# Side-chain swaps in an antibody against a BlaI/MecI/CopY regulator

The target was a BlaI/MecI/CopY family transcriptional regulator from Planctomycetia.

Target sequence: MPENLPTDRELQILAVLWECGESTVREVYEQLRGQGEALAQNTVQAFLRLMTEKQLVKYRQRGRAFVYRAAKPQKRTRSELVSSLVQRAFDGAVDALVQSAFDAKTPSEEELQRLEELLRQHRPAKRKTGTRKQDGR

Starting antibody Fv, with heavy (HC) and light (LC) chains each numbered sequentially: VH: QITLKESGPTLVKPTQTLTLTCTFSGFSLSSTGLGVSWIRQPPGKALEWLASIDWDDFKDYNPSLKSRLTVTKDTSKNQVVLTMTNMDPVDTATYYCARSWNAYLDYWGQGTLVTVSS VL: DIQMTQSPSSLSTSVGDRVTITCRASQDVDNDVAWYQQKPGKAPKLLIYDADYLQSGVASRFSGSGSGTDFTFTISSLQPEDVATYFCQQAYGTPRTFGQGTKLEIK

A model of the two together, with the target as the first chain:
Amino acid sequence: MPENLPTDRELQILAVLWECGESTVREVYEQLRGQGEALAQNTVQAFLRLMTEKQLVKYRQRGRAFVYRAAKPQKRTRSELVSSLVQRAFDGAVDALVQSAFDAKTPSEEELQRLEELLRQHRPAKRKTGTRKQDGR
Amino acid sequence: QITLKESGPTLVKPTQTLTLTCTFSGFSLSSTGLGVSWIRQPPGKALEWLASIDWDDFKDYNPSLKSRLTVTKDTSKNQVVLTMTNMDPVDTATYYCARSWNAYLDYWGQGTLVTVSS
Amino acid sequence: DIQMTQSPSSLSTSVGDRVTITCRASQDVDNDVAWYQQKPGKAPKLLIYDADYLQSGVASRFSGSGSGTDFTFTISSLQPEDVATYFCQQAYGTPRTFGQGTKLEIK
């Protein structure tokens, strides 16, 4: 069980912090309310305190208020979530994950072209292009 | 596209007050979480952070210079103004403004050299 | 003030070599460290923030690591356009402070 992975609600709060940067409890609350969420400000404060204990956010004092920010960039959090999903639900099989994604949503031709390019970029090189400067080789 | 540009005098005399304006585009200080910082760099020396002003008008100053610095903003004009009093030749430096995001400086202006001499 | 001490102060090496620059904070700054590249006559450019996160549009040969007081910046394979001075910066406390810089040159 991934103990420090964000829940769905925690991801919503992180999305605010990734978009807005350092934010007070009130500012996070107002952003979520503007997105149609019906959380009370005290509830947002409770989430941010729990998320601090989970190391999902950090805070510092700025004047008379605390400001919070995401402890990790969005890209790293995405990678951790996907890694956990692949290991736990797909036995480490990336192709099974991709197949399931295609079953859930048919990609457009444009998306297929971008995916083909990504596949080319991630293919292992056949032989290491050794230079005398690479250590341990 | 995010840009910032410093403007103001390039030569001031000792004891005078320096006023620099940062004009920026591609973002607004009405946006939560953003700010503008002022940084200087004496020729051939390290960068020195001077002050910042955030979207909510929170201001922060380098404590060693706080009595000489004032930072203000005009959000509708996309401008931030730095005022530094009692200039001295040791204050000769290139002065930059930069966008602040999570206390990091992710976009910088080109800088303006300010020379303080008689 | 939190002091940031870089090592080395200058470095001369060859294209293709691995470059390592270190920065030590005078107190624990969590991972609130950035690295900047400054070419002569130009403004600094943010490369790395939060110790190890690559800024958008920055080449993948640049990387960072560390937490607490000890931080490392690495160029995996030096390119000619990487000639610059590199600075670390802590964003943990006020004032924000920078290292003295590391001037990187190619032999």
């Amino acid at each position: 069980m991934p103990e420090n992975l964000p829940t769905d609600r925690e991801l919503q709060i992180l999305a605010v912090l990734w978009e807005c940067g350092e934010s007070t409890v009130r500012e996070v609350y107002e952003q979520l309310r503007g997105q149609g969420e019906a959380l009370a400000q005290n509830t947002v404060q409770a989430f941010l305190r729990l998320m601090t204990e989970k190391q999902l956010v950090k805070y510092r004092q700025r004047g008379r208020a605390f400001v919070y920010r995401a402890a990790k960039p969005q890209k790293r959090t995405r990678s951790e979530l996907v890694s956990s999903l692949v290991q736990r639900a797909f036995d480490g099989a990336v192709d099974a994950l991709v197949q399931s994604a295609f079953d859930a949503k048919t990609p457009s031709e444009e998306e297929l072209q971008r995916l083909e390019e990504l596949l080319r970029q991630h293919r292992p090189a056949k032989r290491k292009t050794g230079t005398r400067k690479q250590d341990g080789r | 596209q995010i840009t910032l540009k410093e403007s103001g005098p390039t030569l001031v005399k000792p004891t005078q007050t320096l006023t620099l304006t940062c004009t920026f585009s591609g973002f607004s200080l009405s946006s939560t979480g953003l700010g503008v910082s002022w940084i200087r760099q004496p020729p051939g020396k390290a960068l020195e952070w001077l002050a910042s002003i955030d979207w909510d008008d929170f201001k922060d100053y380098n404590p060693s210079l706080k009595s000489r610095l004032t930072v203000t903003k005009d959000t509708s004009k996309n401008q931030v103004v730095l005022t530094m009093t009692n200039m001295d030749p040791v204050d000769t430096a290139t002065y930059y403004c930069a966008r602040s995001w999570n206390a990091y400086l992710d976009y910088w202006g080109q800088g303006t050299l300010v020379t303080v001499s008689s | 003030d939190i002091q940031m001490t870089q090592s080395p102060s200058s470095l001369s090496t060859s294209v293709g070599d691995r470059v390592t620059i270190t920065c030590r904070a005078s107190q624990d700054v969590d991972n609130d460290v950035a690295w900047y590249q400054q070419k002569p006559g130009k403004a600094p450019k943010l490369l790395i923030y939060d110790a190890d996160y690559l800024q958008s549009g920055v080449a993948s040969r640049f990387s960072g690591s560390g937490s607490g007081t000890d931080f490392t910046f690495t160029i995996s394979s030096l390119q000619p356009e990487d000639v610059a001075t590199y600075f670390c910066q802590q964003a943990y406390g006020t004032p924000r402070t920078f290292g003295q810089g590391t001037k990187l040159e190619i032999k």

All structures and outcomes here were computed rather than measured, and real binding may differ.

## 1. HC Trp55Tyr

HC Trp55, in CDR-H2, hydrogen-bonded to target Glu27 and rested against both that helix residue and target Arg62. Think of the swap to tyrosine as a predicted upgrade to binding; it became the current lead.

Tyrosine kept the bond and packing with Glu27 but gave up the Arg62 packing. Its smaller ring may have presented a hydrogen-bond donor to the carboxylate more comfortably.

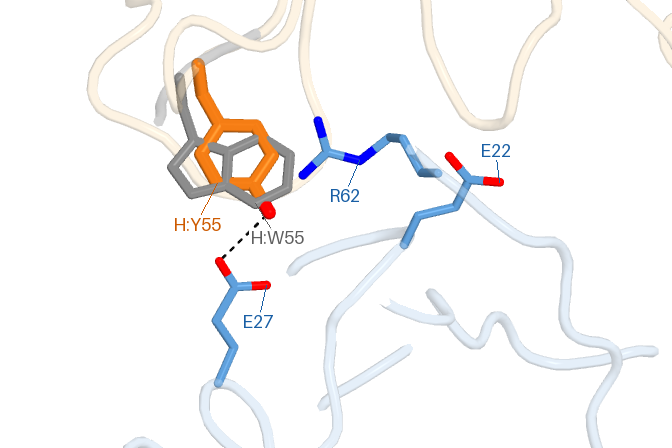
HC Trp55Tyr, with the old side chain gray, the new one orange, and target Glu22, Glu27 and Arg62 blue. In every panel, a dashed line is a polar contact in that particular model; only those that persist from model to model count as bonds in the text.

## 2. HC Asn102Trp

HC Asn102, in CDR-H3, lay against target Glu22 and Arg69, hydrogen-bonding to the Glu22 backbone and, through its own backbone, to Arg69. With tryptophan, the binder was predicted to hold the target about as firmly, so the lead stood.

The pose shifted, and tryptophan spread onto target Lys58, Tyr59 and Arg60 while its backbone bonded to Glu22. LC Asp30 lost its salt bridge to Lys58 and LC Asp32 its bridge to Arg69, perhaps cancelling the gains.

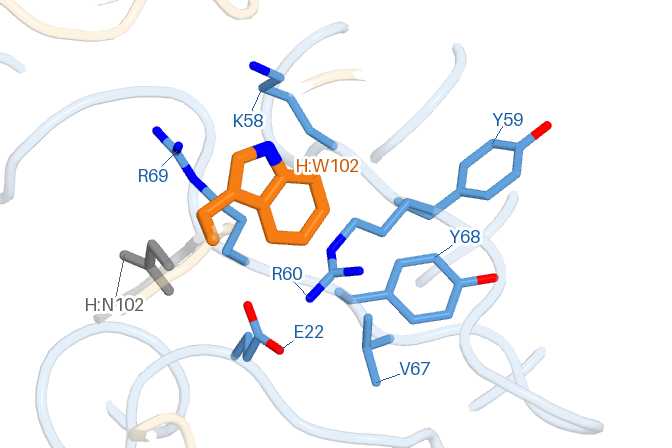
HC Asn102Trp beside target Glu22, Lys58, Tyr59, Arg60 and Arg69.

## 3. HC Tyr55Phe

HC Tyr55 leaned on target Glu27 and hydrogen-bonded to it. Basically, phenylalanine pushed predicted binding sharply downward.

No reliable pose emerged. Since phenylalanine lacks only the hydroxyl, and both tyrosine and tryptophan bonded to Glu27, a donor here probably mattered.

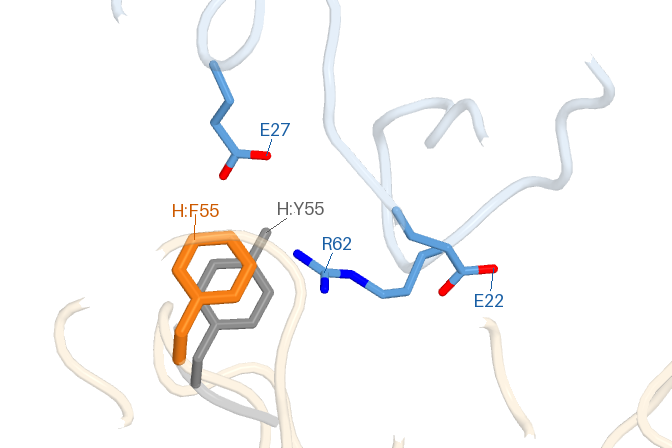
HC Tyr55Phe with target Glu22, Glu27 and Arg62.

## 4. HC Asn102Pro

Proline replaced HC Asn102, which hydrogen-bonded with target Glu22 and Arg69. This variant's predicted affinity was far lower than the current lead's.

The binder could not be placed with confidence. Because bulky tryptophan had been tolerated, the likely trouble was the backbone, which proline stiffens and deprives of its amide hydrogen.

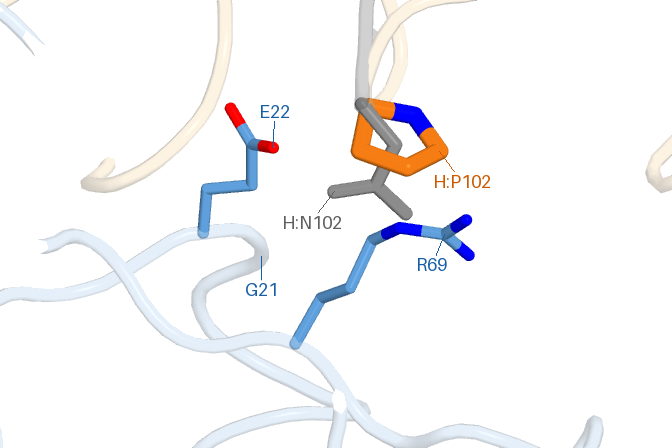
HC Asn102Pro with target Gly21, Glu22 and Arg69.

## 5. LC Gln55Trp

LC Gln55, in CDR-L2, only grazed target Arg137. As for tryptophan here, the modelled binding was much like the current lead's, and the swap was not kept.

The pose moved, but tryptophan found no lasting partner, suggesting a position outside the working interface.

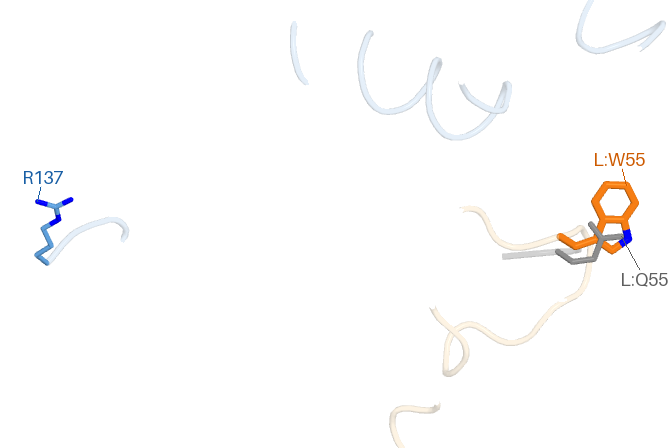
LC Gln55Trp with target Arg137.

## 6. HC Gly33Ala

HC Gly33, in CDR-H1, brushed target Cys20, Gly21 and Glu22. Think of alanine here as a large downgrade to predicted binding.

There was no trustworthy pose to inspect. The added methyl may have crowded the target, or the binder's loop may have preferred a shape easier for glycine.

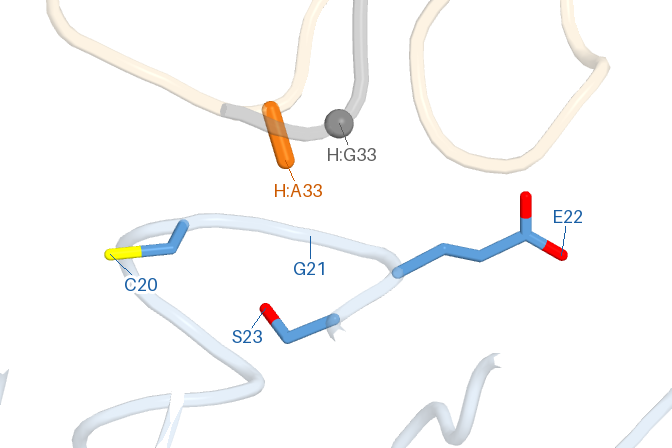
HC Gly33Ala beside target Cys20, Gly21, Glu22 and Ser23.

## 7. HC Thr32Asp

HC Thr32, in CDR-H1, sat against target Cys20 and Glu27. With aspartate, the binder was predicted to hold the target less firmly.

Only a faint contact with Cys20 remained. A negative charge probably suited this patch poorly, given target Glu22 and Glu27 nearby.

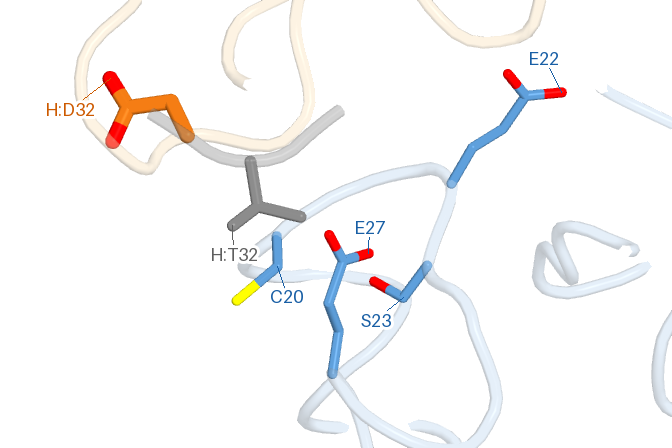
HC Thr32Asp with target Cys20, Glu22, Ser23 and Glu27.

## 8. HC Phe58Ile

HC Phe58, in CDR-H2, covered target Arg62 and Gly63. Basically, isoleucine drove computed binding far downward.

Isoleucine touched the same residues. HC Tyr55 gained a hydrogen bond to Arg62, while HC Asn102 lost its backbone bond to target Arg69. These contacts did not readily explain so large a drop, though a flat ring may fit against arginine better than a branched chain.

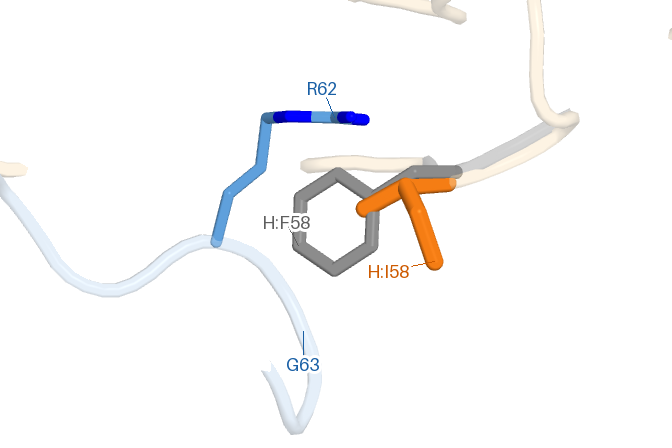
HC Phe58Ile beside target Arg62 and Gly63.

## 9. HC Phe58Glu

Glutamate next replaced the same ring over target Arg62 and Gly63. The variant's predicted affinity fell far below the current lead's.

No dependable pose was found. Apparently, offering the arginine an opposite charge could not make up for the aromatic surface.

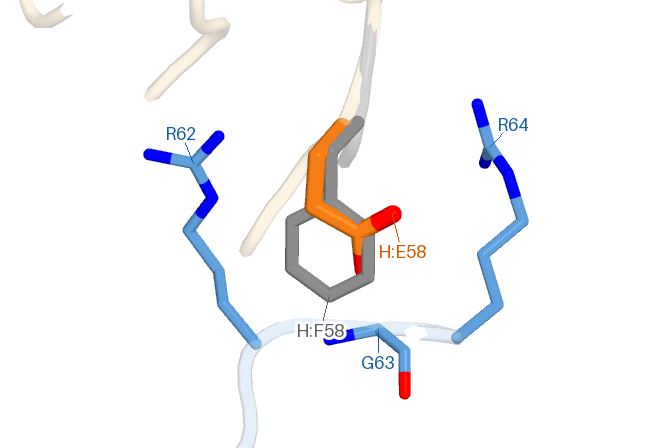
HC Phe58Glu with target Arg62, Gly63 and Arg64.

## 10. HC Ala103Ile

HC Ala103, in CDR-H3, scarcely reached target Glu22 and Arg60. As for isoleucine here, the binder was predicted to bind far more tightly, and this became the current lead.

Isoleucine nestled against target Glu22, Arg60 and Arg69. The pose shifted, bringing HC Trp101 onto target Glu19 and Cys20 and HC Thr32 onto target Ser23, although HC Asn102 lost its backbone bond to Arg69. The larger side chain probably filled a gap: even charged residues offer hydrocarbon stems for nonpolar packing.

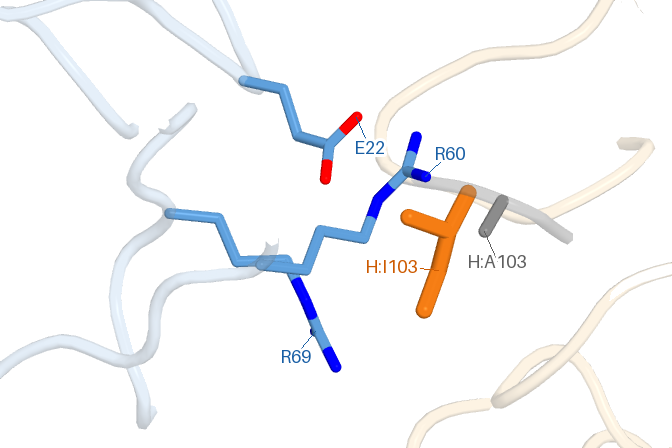
HC Ala103Ile with target Glu22, Arg60 and Arg69.

## 11. HC Tyr55Glu

In the new lead, HC Tyr55 still touched and hydrogen-bonded to target Glu27. Think of glutamate here as a severe downgrade to modelled binding.

An acid now faced an acid, so repulsion likely replaced the bond. LC Asp52 gained a salt bridge to target Arg76, but LC Asp50 lost its bridge to target Arg69, and HC Trp101 left target Glu19 and Cys20.

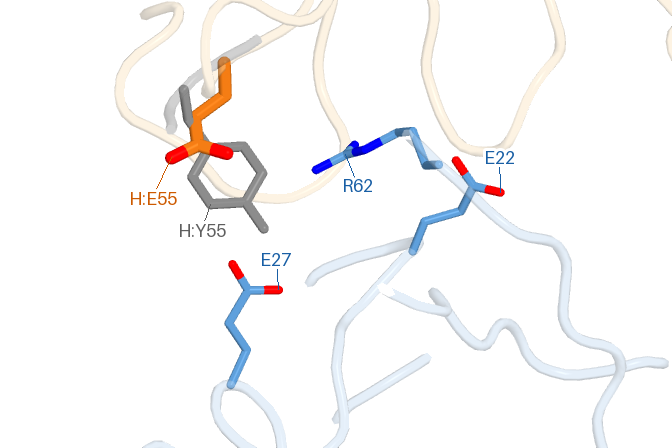
HC Tyr55Glu beside target Glu22, Glu27 and Arg62.

## 12. LC Asp32Ile

LC Asp32, in CDR-L1, formed salt bridges with target Lys58 and Arg69. With isoleucine, the binder was expected to hold the target far less firmly.

Isoleucine merely skimmed Arg69, and some HC packing on target Glu19 and Ser23 disappeared. Taking an acidic partner from these basic strand residues was the likely cost.

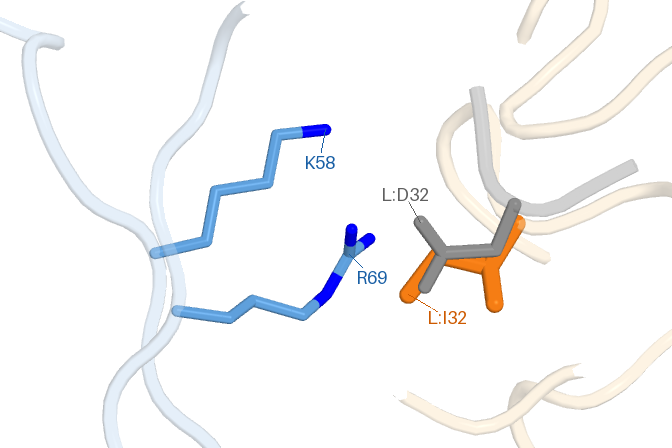
LC Asp32Ile with target Lys58 and Arg69.

## 13. HC Asp56Leu

HC Asp56, in CDR-H2, made a salt bridge with target Arg62. Basically, leucine sent predicted binding steeply downward.

Leucine made only glancing contact with target Thr24, Glu27 and Val67. LC Asp50, LC Asp52 and HC Trp101 changed contacts as in trial 11. The lost charge pair had probably helped anchor the wider interface.

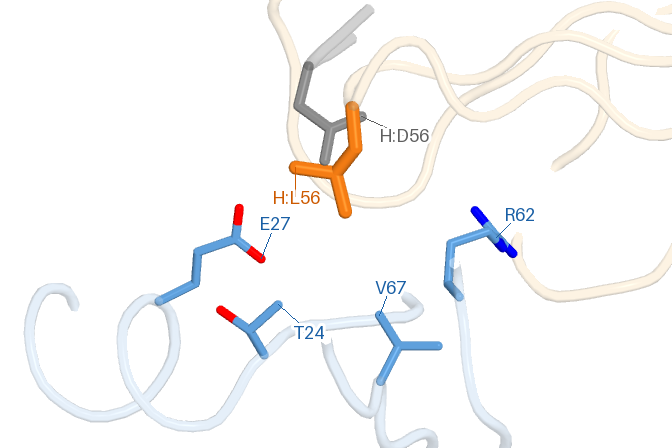
HC Asp56Leu with target Thr24, Glu27, Arg62 and Val67.

## 14. HC Thr32Arg

HC Thr32 now rested on target Cys20 and Ser23. The arginine variant's predicted affinity was similar to that of the current lead, which stayed.

Arginine lay against target Cys20 and Glu27 and hydrogen-bonded to Ser23 and the Glu27 backbone. HC Tyr55 lost its packing on Glu27, so the swap may simply have traded contacts.

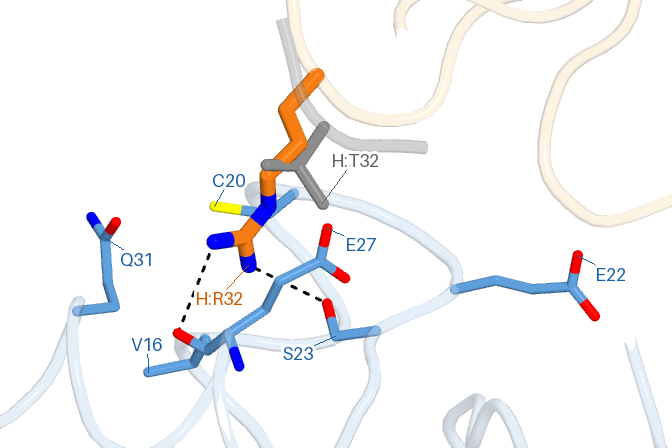
HC Thr32Arg beside target Cys20, Glu22, Ser23 and Glu27.

## 15. HC Phe58Gln

HC Phe58 still lay over target Arg62 and Gly63. As for glutamine here, the binder was predicted to bind more loosely.

Glutamine kept the Arg62 contact but lost Gly63, while HC Tyr55 gained a hydrogen bond to Arg62. Nonpolar, acidic and neutral polar replacements had all fallen short, pointing to the ring itself.

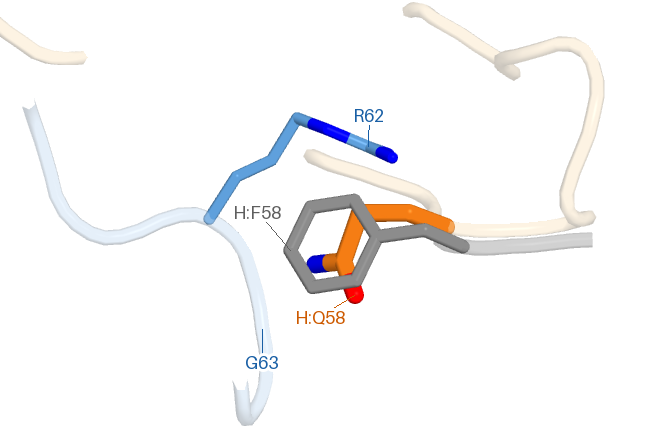
HC Phe58Gln with target Arg62 and Gly63.

## 16. LC Arg96Asp

LC Arg96, in CDR-L3, sat near the like charge of target Arg60. Think of aspartate here as a neutral swap for predicted binding; the lead was unchanged.

Aspartate made no stable target contact, and HC Thr32 slipped off target Ser23. Removing a possible repulsion without forming a salt bridge apparently bought little.

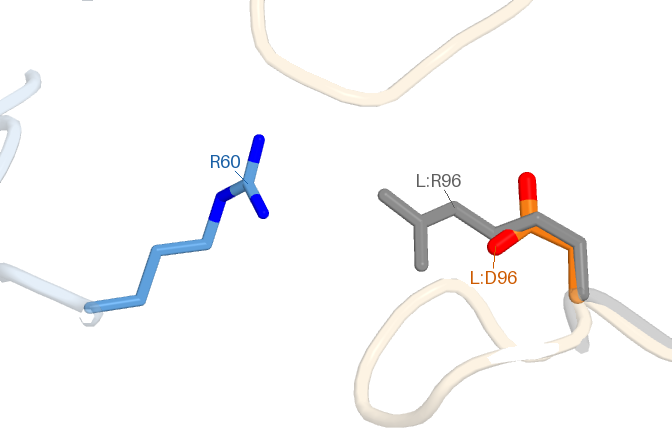
LC Arg96Asp with target Arg60.

## 17. HC Gly33Ala

This swap recurred with HC Ile103 present, where HC Gly33 lightly touched target Cys20 and Glu22. With alanine, the modelled binder held the target less firmly.

This time a pose formed, with alanine against target Gly21 and Glu22. That added contact did not explain the decline, but tight space or backbone strain would fit both alanine trials.

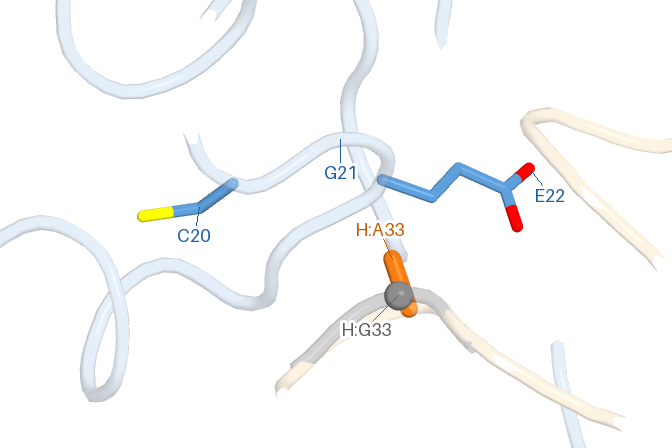
HC Gly33Ala with target Cys20, Gly21 and Glu22.

## What the predictions favored

The best design carried HC Trp55Tyr and HC Ala103Ile. Its predicted binding was far better than the starting design's, with moderate confidence in the modelled interface.

Final sequence: VH: QITLKESGPTLVKPTQTLTLTCTFSGFSLSSTGLGVSWIRQPPGKALEWLASIDYDDFKDYNPSLKSRLTVTKDTSKNQVVLTMTNMDPVDTATYYCARSWNIYLDYWGQGTLVTVSS VL: DIQMTQSPSSLSTSVGDRVTITCRASQDVDNDVAWYQQKPGKAPKLLIYDADYLQSGVASRFSGSGSGTDFTFTISSLQPEDVATYFCQQAYGTPRTFGQGTKLEIK

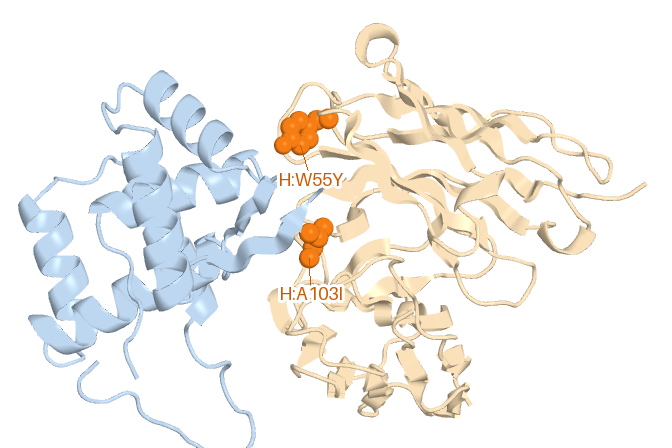
The final complex, with the target pale blue, the binder pale orange, and the HC Tyr55 and Ile103 side chains as orange spheres.

The predictions favored acids facing the target's basic strands: HC Asp54 and Asp56 at Arg62, and LC Asp30, Asp32 and Asp50 around Lys58 and Arg69. Of these, only HC Asp56 and LC Asp32 were tested directly. They also favored a larger nonpolar side chain at HC 103, an aromatic ring at HC 58, and an aromatic hydrogen-bond donor, preferably tyrosine, at HC 55 opposite target Glu27.

Swaps to avoid were acids at HC 32, 55 or 58, nonpolar replacements for the tested salt-bridging aspartates, proline at HC 102, and even the small step from glycine to alanine at HC 33.